The target is a nitroreductase from Fructobacillus.

Target sequence: MNFQTVVNSRRSIRWFQDRGVSTEALQAIVETAQKVPSFVNSQPVRVVIATGNTLATIREQHLQSVLNQTPSQSVLPYQPIPEWDDGAKANIMGWFASTKEQIGDDWGTMMGKAGANLYNAQAIVYLTLPKDYPDWSLVDLGAFSEALMLTAQDAGVDSLPAYEFVKFADDLMAPLKLTDDQQVVMGVGLGYRDEDSLLNQIRSGRMDTKSILTILD

Starting minibinder sequence: SKEEQAIEILEIFMSDEDVEELMELLDEDDEDAEELAKFVQKVPFDFYYMFEQFGLEDDYEELFEALKKGKGRKAHKIMRKLLRGLTR

Modelled complex:
């Protein structure tokens, strides 16, 4: 698949089939994603992938935490809408309005139910950083996660980055066999899209390039 | 106005009919806890999801406590406070 086709076809998939992703595909995706640059080649990202019984345990614990209204334990704090700048607020509210227009009045209920079940992802890639990581390691993690999702797309594997995967981070340490010197910062679901889910019909717009770009000579 | 801005936000997360019903419940001087509780139970994920996006989930929990105790006047006051919070 050429690069433009990969970039243009990669999108967030919010309900996956029960079909598993092969270990060979998961290994190949990570091997390609790790070619990304990092600050002074520090390579701070570590990867733990949950599938099968490990993921089933995590999914059940997550659902119980949702039902018990457990507060978020994410390493990166949730950013409420009022705390964004005006441009970002407009983009966020525009996305909500567009989502309602695309899939209907029940979109919030559909999102909540899907998130409670971790979107039925059949593999979750957890990206970890050492405790006390510098800010540059977050930039490096962002690059790694984008390369991961693009590589998955090129291999015909759908993906979703979602806050829900790391919302209850304290519960992930034991199932993922993490040590105290590691933190789960980001999660990416992998799998094959369910063509019948309305959530998979959402398309997210982008600002006009002229609004974000200035070229100075 | 702030009220018009709040209605516009509500209309993103729920149907126009539900927004109209909520505003009618709040405009009446009768603070019936049962009718507001029935309304809130009709759209539980929509309300929780919306208020979480605005950092208002703790005030939303307070609303549930007032409704459970049948305190209609208090529940209507909390709901109006939540709606004002959407426009901060």

Every structure and outcome here is predicted, and none is measured.

## Candidate 1: positions 12 and 53

With p.Ile12Arg and p.Gln53Val, the binder ranks far worse than its parent, the starting design. In the parent, Ile12 rests against target Phe96 and Ala97, while Gln53 hydrogen-bonds to target Tyr78. Putting charge on a hydrophobic surface or removing that bond could each hurt, but the candidate has no reliable pose to inspect.

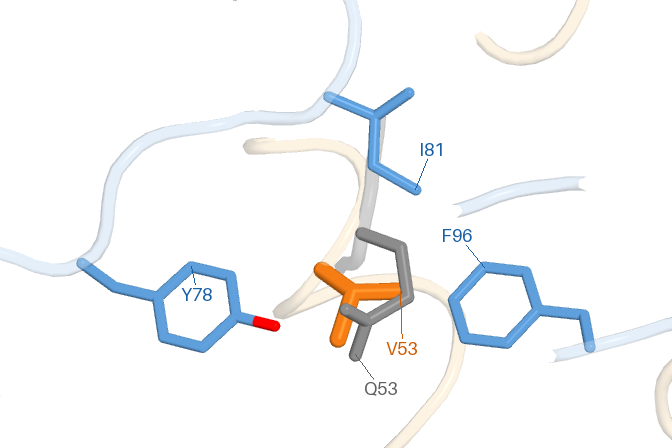
The p.Gln53Val site, with the old side chain gray, the new one orange, and target Tyr78, Ile81 and Phe96 blue. Each close-up shows one of several predicted models, with close polar atoms joined by dashes; a bond that most other predictions lack is treated as absent in the text.

## Candidate 2: position 9

Predicted binding is about the same with p.Ile9Trp, so the parent stays. Isoleucine touches target Met93, and the larger tryptophan also reaches target Ile81 and Phe96. Binder Phe54 loses its own contact with that methionine, which may cancel the gain.

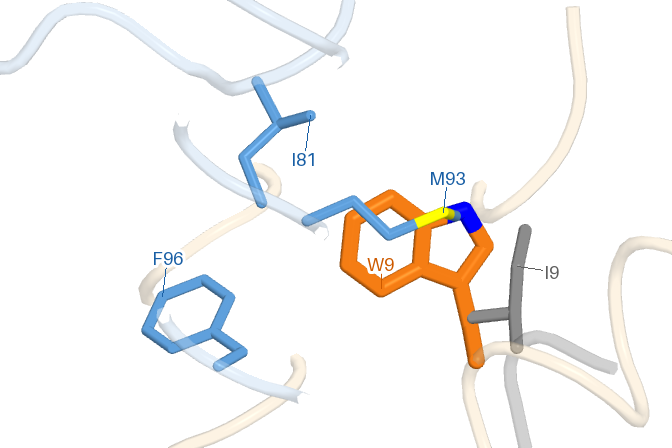
The p.Ile9Trp site beside target Ile81, Met93 and Phe96.

## Candidate 3: positions 11 and 13

Combining p.Glu11Tyr and p.Phe13Ser has a large negative predicted effect. The parent's Glu11 bonds to target Lys100 through its backbone, which tyrosine could also do. Its Phe13 lies against target Phe96 and Trp107, where serine is a poor substitute for a ring. That makes serine the likelier culprit, though the mutations come together and the complex cannot be modelled confidently.

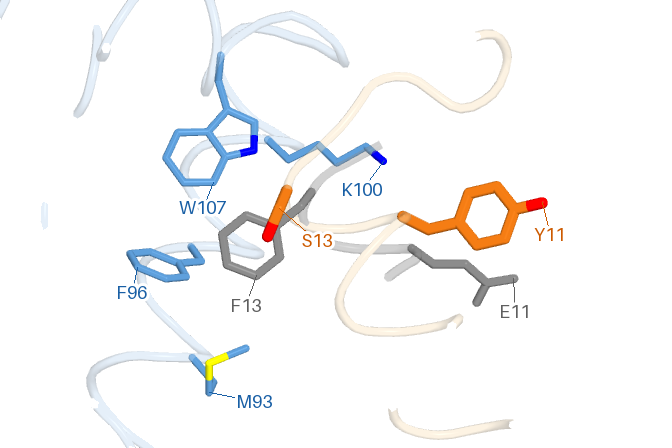
Mutations p.Phe13Ser and p.Glu11Tyr near target Met93, Phe96, Lys100 and Trp107.

## Candidate 4: position 13

The p.Phe13Trp candidate ranks about level with the parent and is not kept. Tryptophan meets the same target rings, Phe96 and Trp107, suggesting room for a larger aromatic but no reward for it.

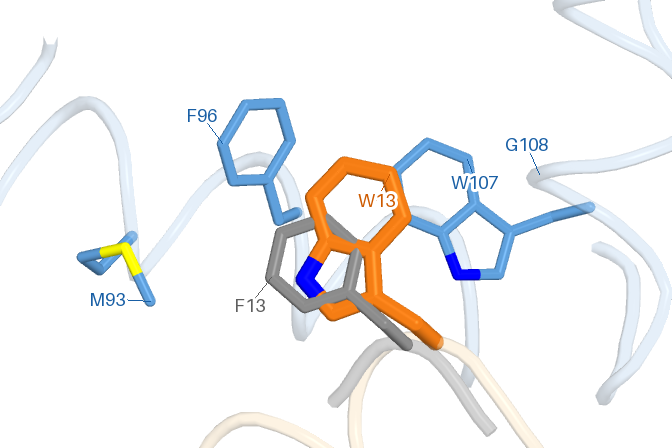
The p.Phe13Trp site with target Met93, Phe96, Trp107 and Gly108.

## Candidate 5: positions 53 and 88

Together, p.Gln53Gly and p.Arg88Trp leave predicted binding essentially unchanged, and neither is kept. Glycine preserves the backbone hydrogen bond to target Ile81 but gives up glutamine's side-chain contacts, including the bond to target Tyr78. At the binder's tail, arginine only grazes target Pro82, whereas tryptophan lies on target Lys89 and Met93. A gain there could be masking a loss at position 53.

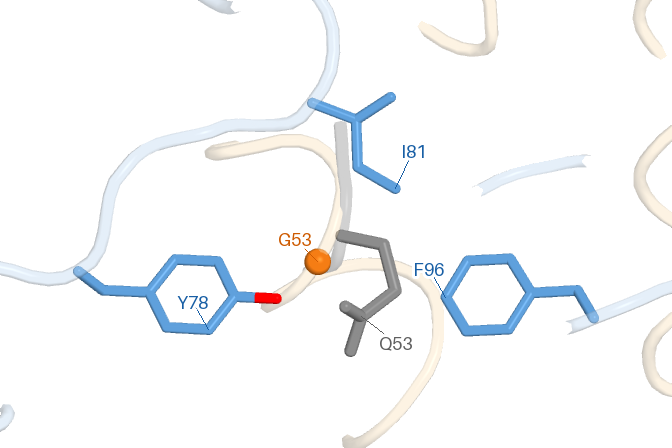
The p.Gln53Gly site with target Tyr78, Ile81 and Phe96.

## Candidate 6: position 49

The predicted effect of p.Tyr49Phe is neutral, so tyrosine stays. Either ring sits against target Trp107, and the hydroxyl appears to add little.

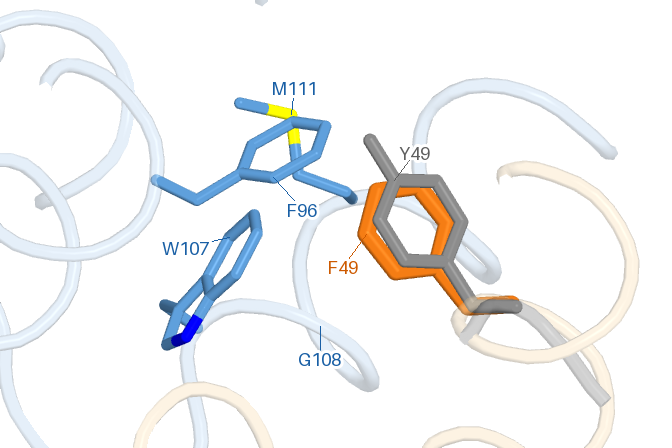
Mutation p.Tyr49Phe among target Phe96, Trp107, Gly108 and Met111.

## Candidate 7: position 52

Predicted binding is stronger with p.Glu52Gln, and this candidate becomes the parent. Glutamate forms a salt bridge with target Lys167. Glutamine instead hydrogen-bonds to target Glu164 and Lys167 and nestles against target Tyr78 and Tyr163. An amide can both donate and accept hydrogen bonds, which probably suits this patch of mixed charge. Binder Tyr48 also gains contacts with target Val66 and Glu164.

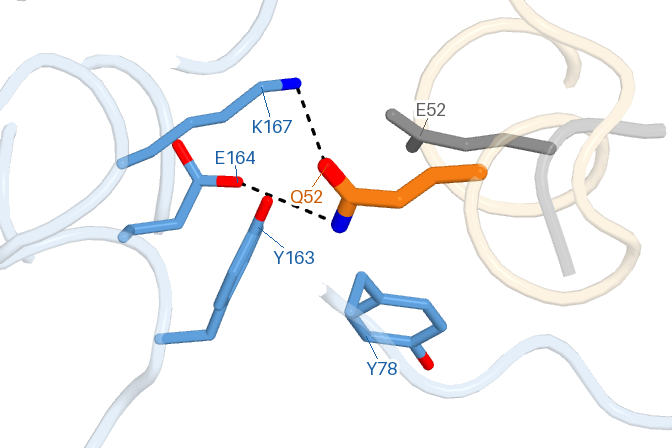
Mutation p.Glu52Gln beside target Tyr78, Tyr163, Glu164 and Lys167.

## Candidate 8: positions 15 and 16

The pairing of p.Ser15Glu and p.Asp16Val ranks far worse. The parent's Ser15 and Asp16 only brush target Asp105 and Lys100, respectively, so lost contacts hardly explain the drop, and no trustworthy pose emerges. Glutamate might repel the target's aspartate, or valine might unsettle the start of the binder's second helix.

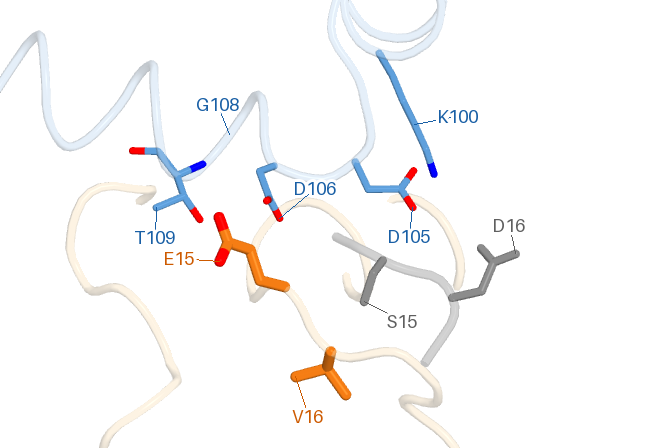
Mutations p.Ser15Glu and p.Asp16Val overlaid on the parent's pose, near target Lys100, Asp105 and Asp106.

## Candidate 9: position 13

With p.Phe13Arg, predicted binding is much weaker. The binder can no longer be placed with confidence. The parent's ring lies against target Phe96 and Trp107, and a flexible, charged side chain is presumably costly to tuck into that hydrophobic space.

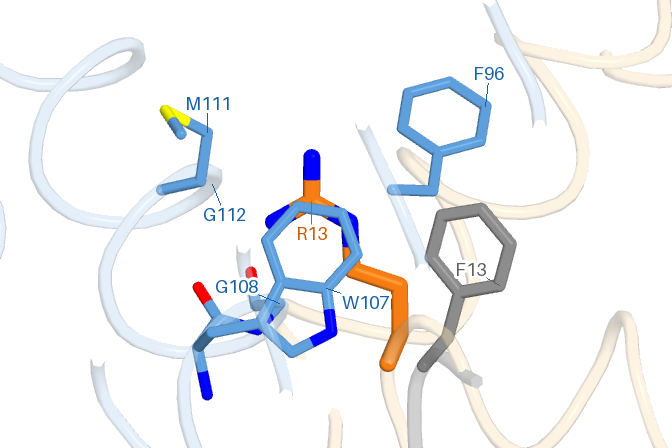
Mutation p.Phe13Arg overlaid on the parent's pose, near target Phe96, Trp107 and Met111.

## Candidate 10: position 13

The p.Phe13Tyr candidate ranks worse than the parent. Tyrosine keeps the contact with target Trp107 but loses target Phe96, and binder Phe54 parts from target Met93. Since the earlier parent tolerates tryptophan here, the trouble is more likely the polar hydroxyl at the ring's tip than overall size.

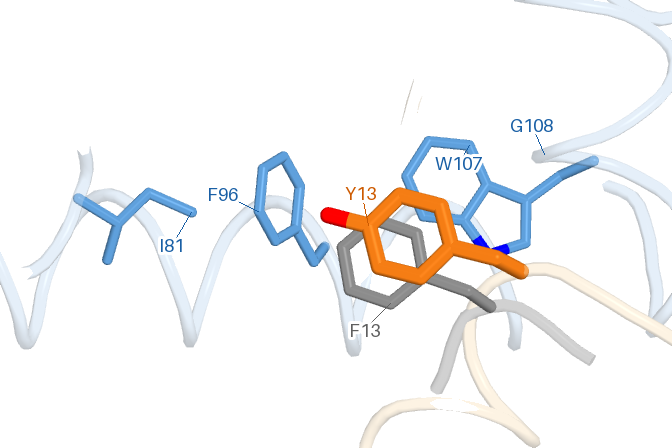
The p.Phe13Tyr site with target Ile81, Phe96, Trp107 and Gly108.

## Candidate 11: position 45

Mutation p.Phe45His has a negative predicted effect. From a binder loop, phenylalanine covers Gly112, Lys113 and Ala116 on a target helix. Histidine touches target Thr109 and Lys113 instead, and binder Tyr48 loses contacts with target Val66 and Glu164. The small glycine and alanine probably leave a surface better filled by the larger, less polar ring.

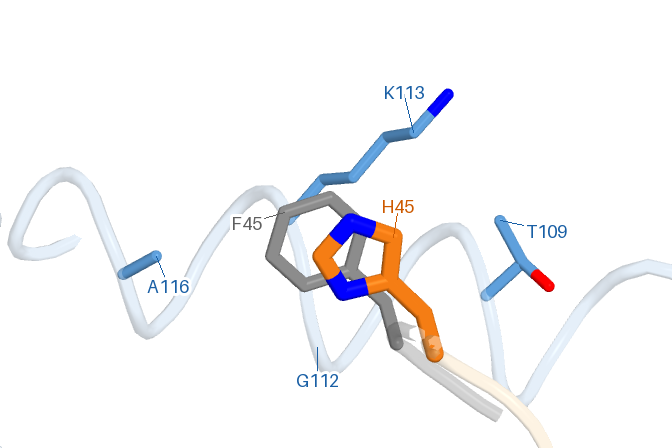
Mutation p.Phe45His against target Thr109, Gly112, Lys113 and Ala116.

## Candidate 12: positions 52 and 64

Predicted binding is weaker when p.Gln52Asn accompanies p.Phe64Met. Methionine keeps phenylalanine's contact with target Gln69. Asparagine, a carbon shorter than glutamine, loses the hydrogen bonds to target Glu164 and Lys167 and scarcely reaches target Tyr78. Short reach is a plausible cause, although neither mutation is tested alone.

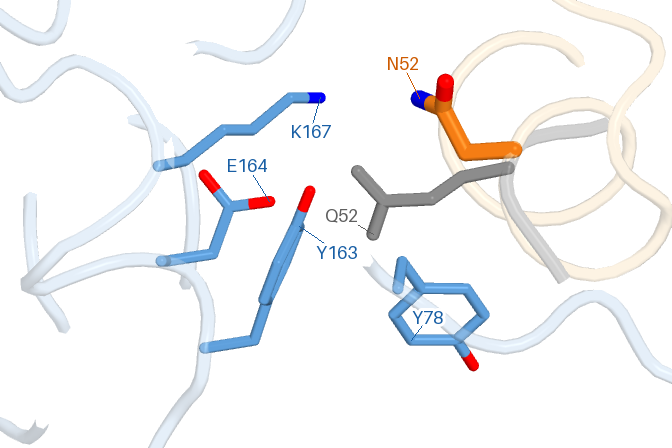
The p.Gln52Asn site with target Tyr78, Tyr163, Glu164 and Lys167.

## Candidate 13: position 64

The ranking hardly moves with p.Phe64His, and the parent stays. Histidine touches target Gln69 as phenylalanine does and adds a hydrogen bond to it. That bond may simply replace one made with water.

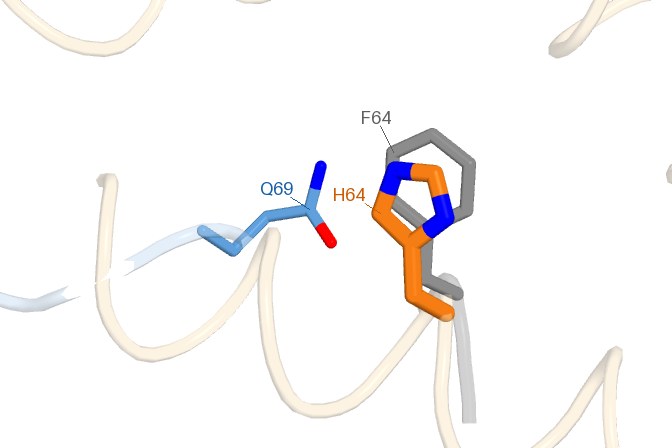
Mutation p.Phe64His next to target Gln69.

## Candidate 14: positions 49 and 54

A candidate carrying p.Tyr49Phe and p.Phe54Asp ranks far worse. It yields no dependable pose. In the parent, Tyr49 contacts target Trp107 and Met111, while Phe54 covers target Ile81 and Met93. Because p.Tyr49Phe alone is neutral in the earlier parent, suspicion falls on the aspartate, which would bring charge to a hydrophobic patch.

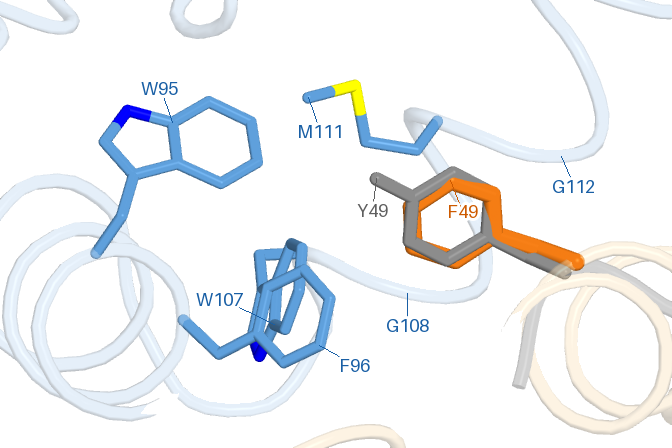
The p.Tyr49Phe site near target Trp95, Phe96, Trp107 and Met111.

## Candidate 15: position 11

Reversing a charge with p.Glu11Arg makes no appreciable difference to predicted binding, and glutamate stays. Both residues bond to target Lys100 through the binder's backbone, which likely explains the tolerance.

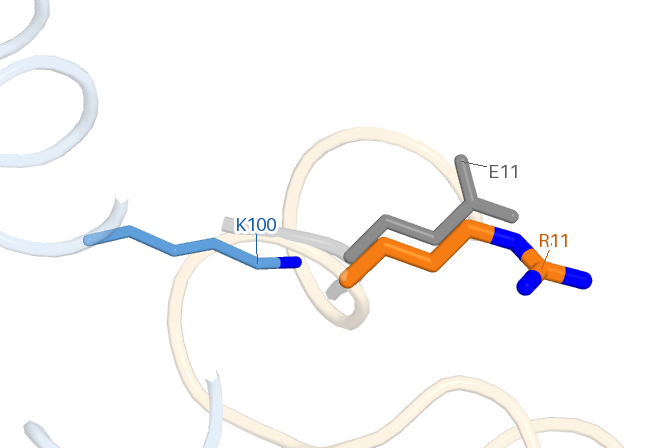
Mutation p.Glu11Arg beside target Lys100.

## Candidate 16: positions 61 and 64

With p.Glu61Arg and p.Phe64Val, predicted binding is much stronger, and both pass into the new parent. The old residues each touch target Gln69, as do their replacements. Arginine, a long hydrogen-bond donor, also bonds to that residue's backbone and reaches target Pro71. This grip on a target loop may outweigh the bond lost between binder Gln52 and target Lys167, but the credit cannot be divided between the mutations.

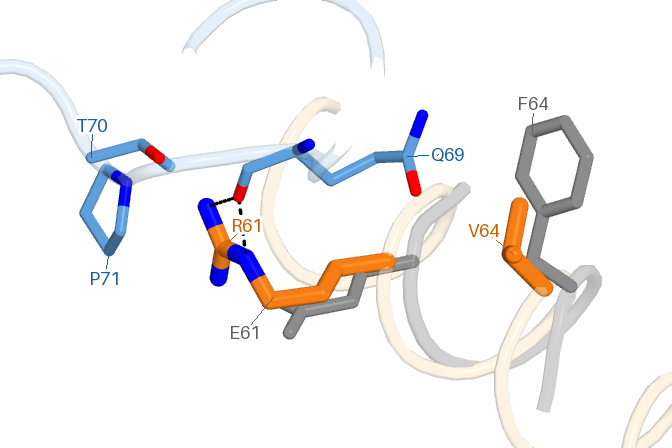
Mutations p.Glu61Arg and p.Phe64Val along target Gln69, Thr70 and Pro71.

## Candidate 17: position 46

The predicted effect of p.Asp46Leu is positive, and it is kept. Aspartate hydrogen-bonds to the backbone and side chain of target Thr109, whereas leucine leans on target Gly108. Binder Met14, Ser15 and Pro44 gain contacts with target Lys100, Asp105 and Thr109, respectively, while binder Gln52 loses its bond to target Glu164. Perhaps aspartate's bonds do not repay the cost of stripping water from its charge.

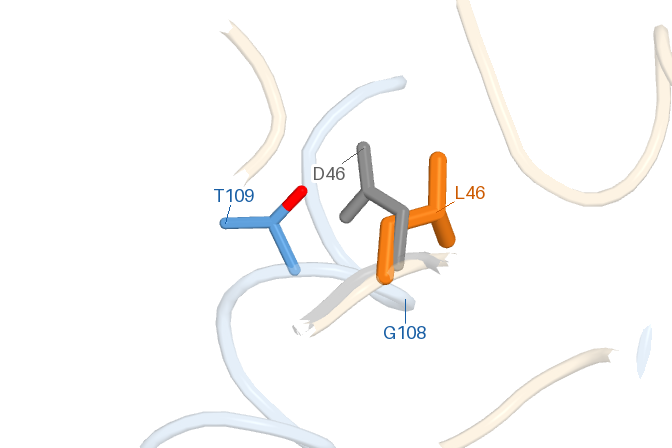
Mutation p.Asp46Leu beside target Gly108 and Thr109.

## What this target wants

The best design carries p.Asp46Leu, p.Glu52Gln, p.Glu61Arg and p.Phe64Val. It ranks far better than the start, and its interface is predicted with confidence.

Final sequence: SKEEQAIEILEIFMSDEDVEELMELLDEDDEDAEELAKFVQKVPFLFYYMFQQFGLEDDYRELVEALKKGKGRKAHKIMRKLLRGLTR

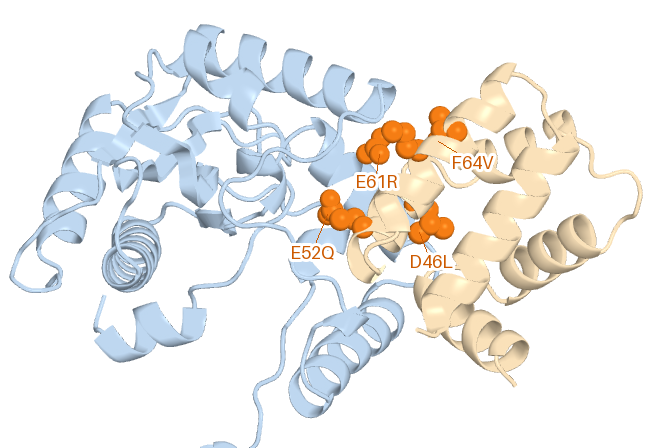
The final complex, with the target pale blue, the binder pale orange and the mutated side chains as orange spheres.

The predictions favor a hydrophobic center, with binder Ile12, Phe13 and Tyr49 around target Phe96 and Trp107, flanked by binder Phe54 on target Ile81 and Met93 and binder Phe45 over target Gly112 and Ala116. On the binder, position 13 accepts phenylalanine or tryptophan, position 49 accepts tyrosine or phenylalanine, and position 46 does better with leucine than aspartate.

Around that center, they favor polar side chains with reach: binder Gln52 near target Glu164 and Lys167, and binder Arg61, paired with Val64, at the target's Gln69 loop. Extra contacts alone, as at binder positions 9 and 64, need not improve the ranking.

The binder residues to avoid are arginine or tyrosine at 13 and histidine at 45. Evidence from paired mutations also argues, less directly, against charge at 12 or 54, serine at 13, a shorter amide at 52, and Glu15 combined with Val16.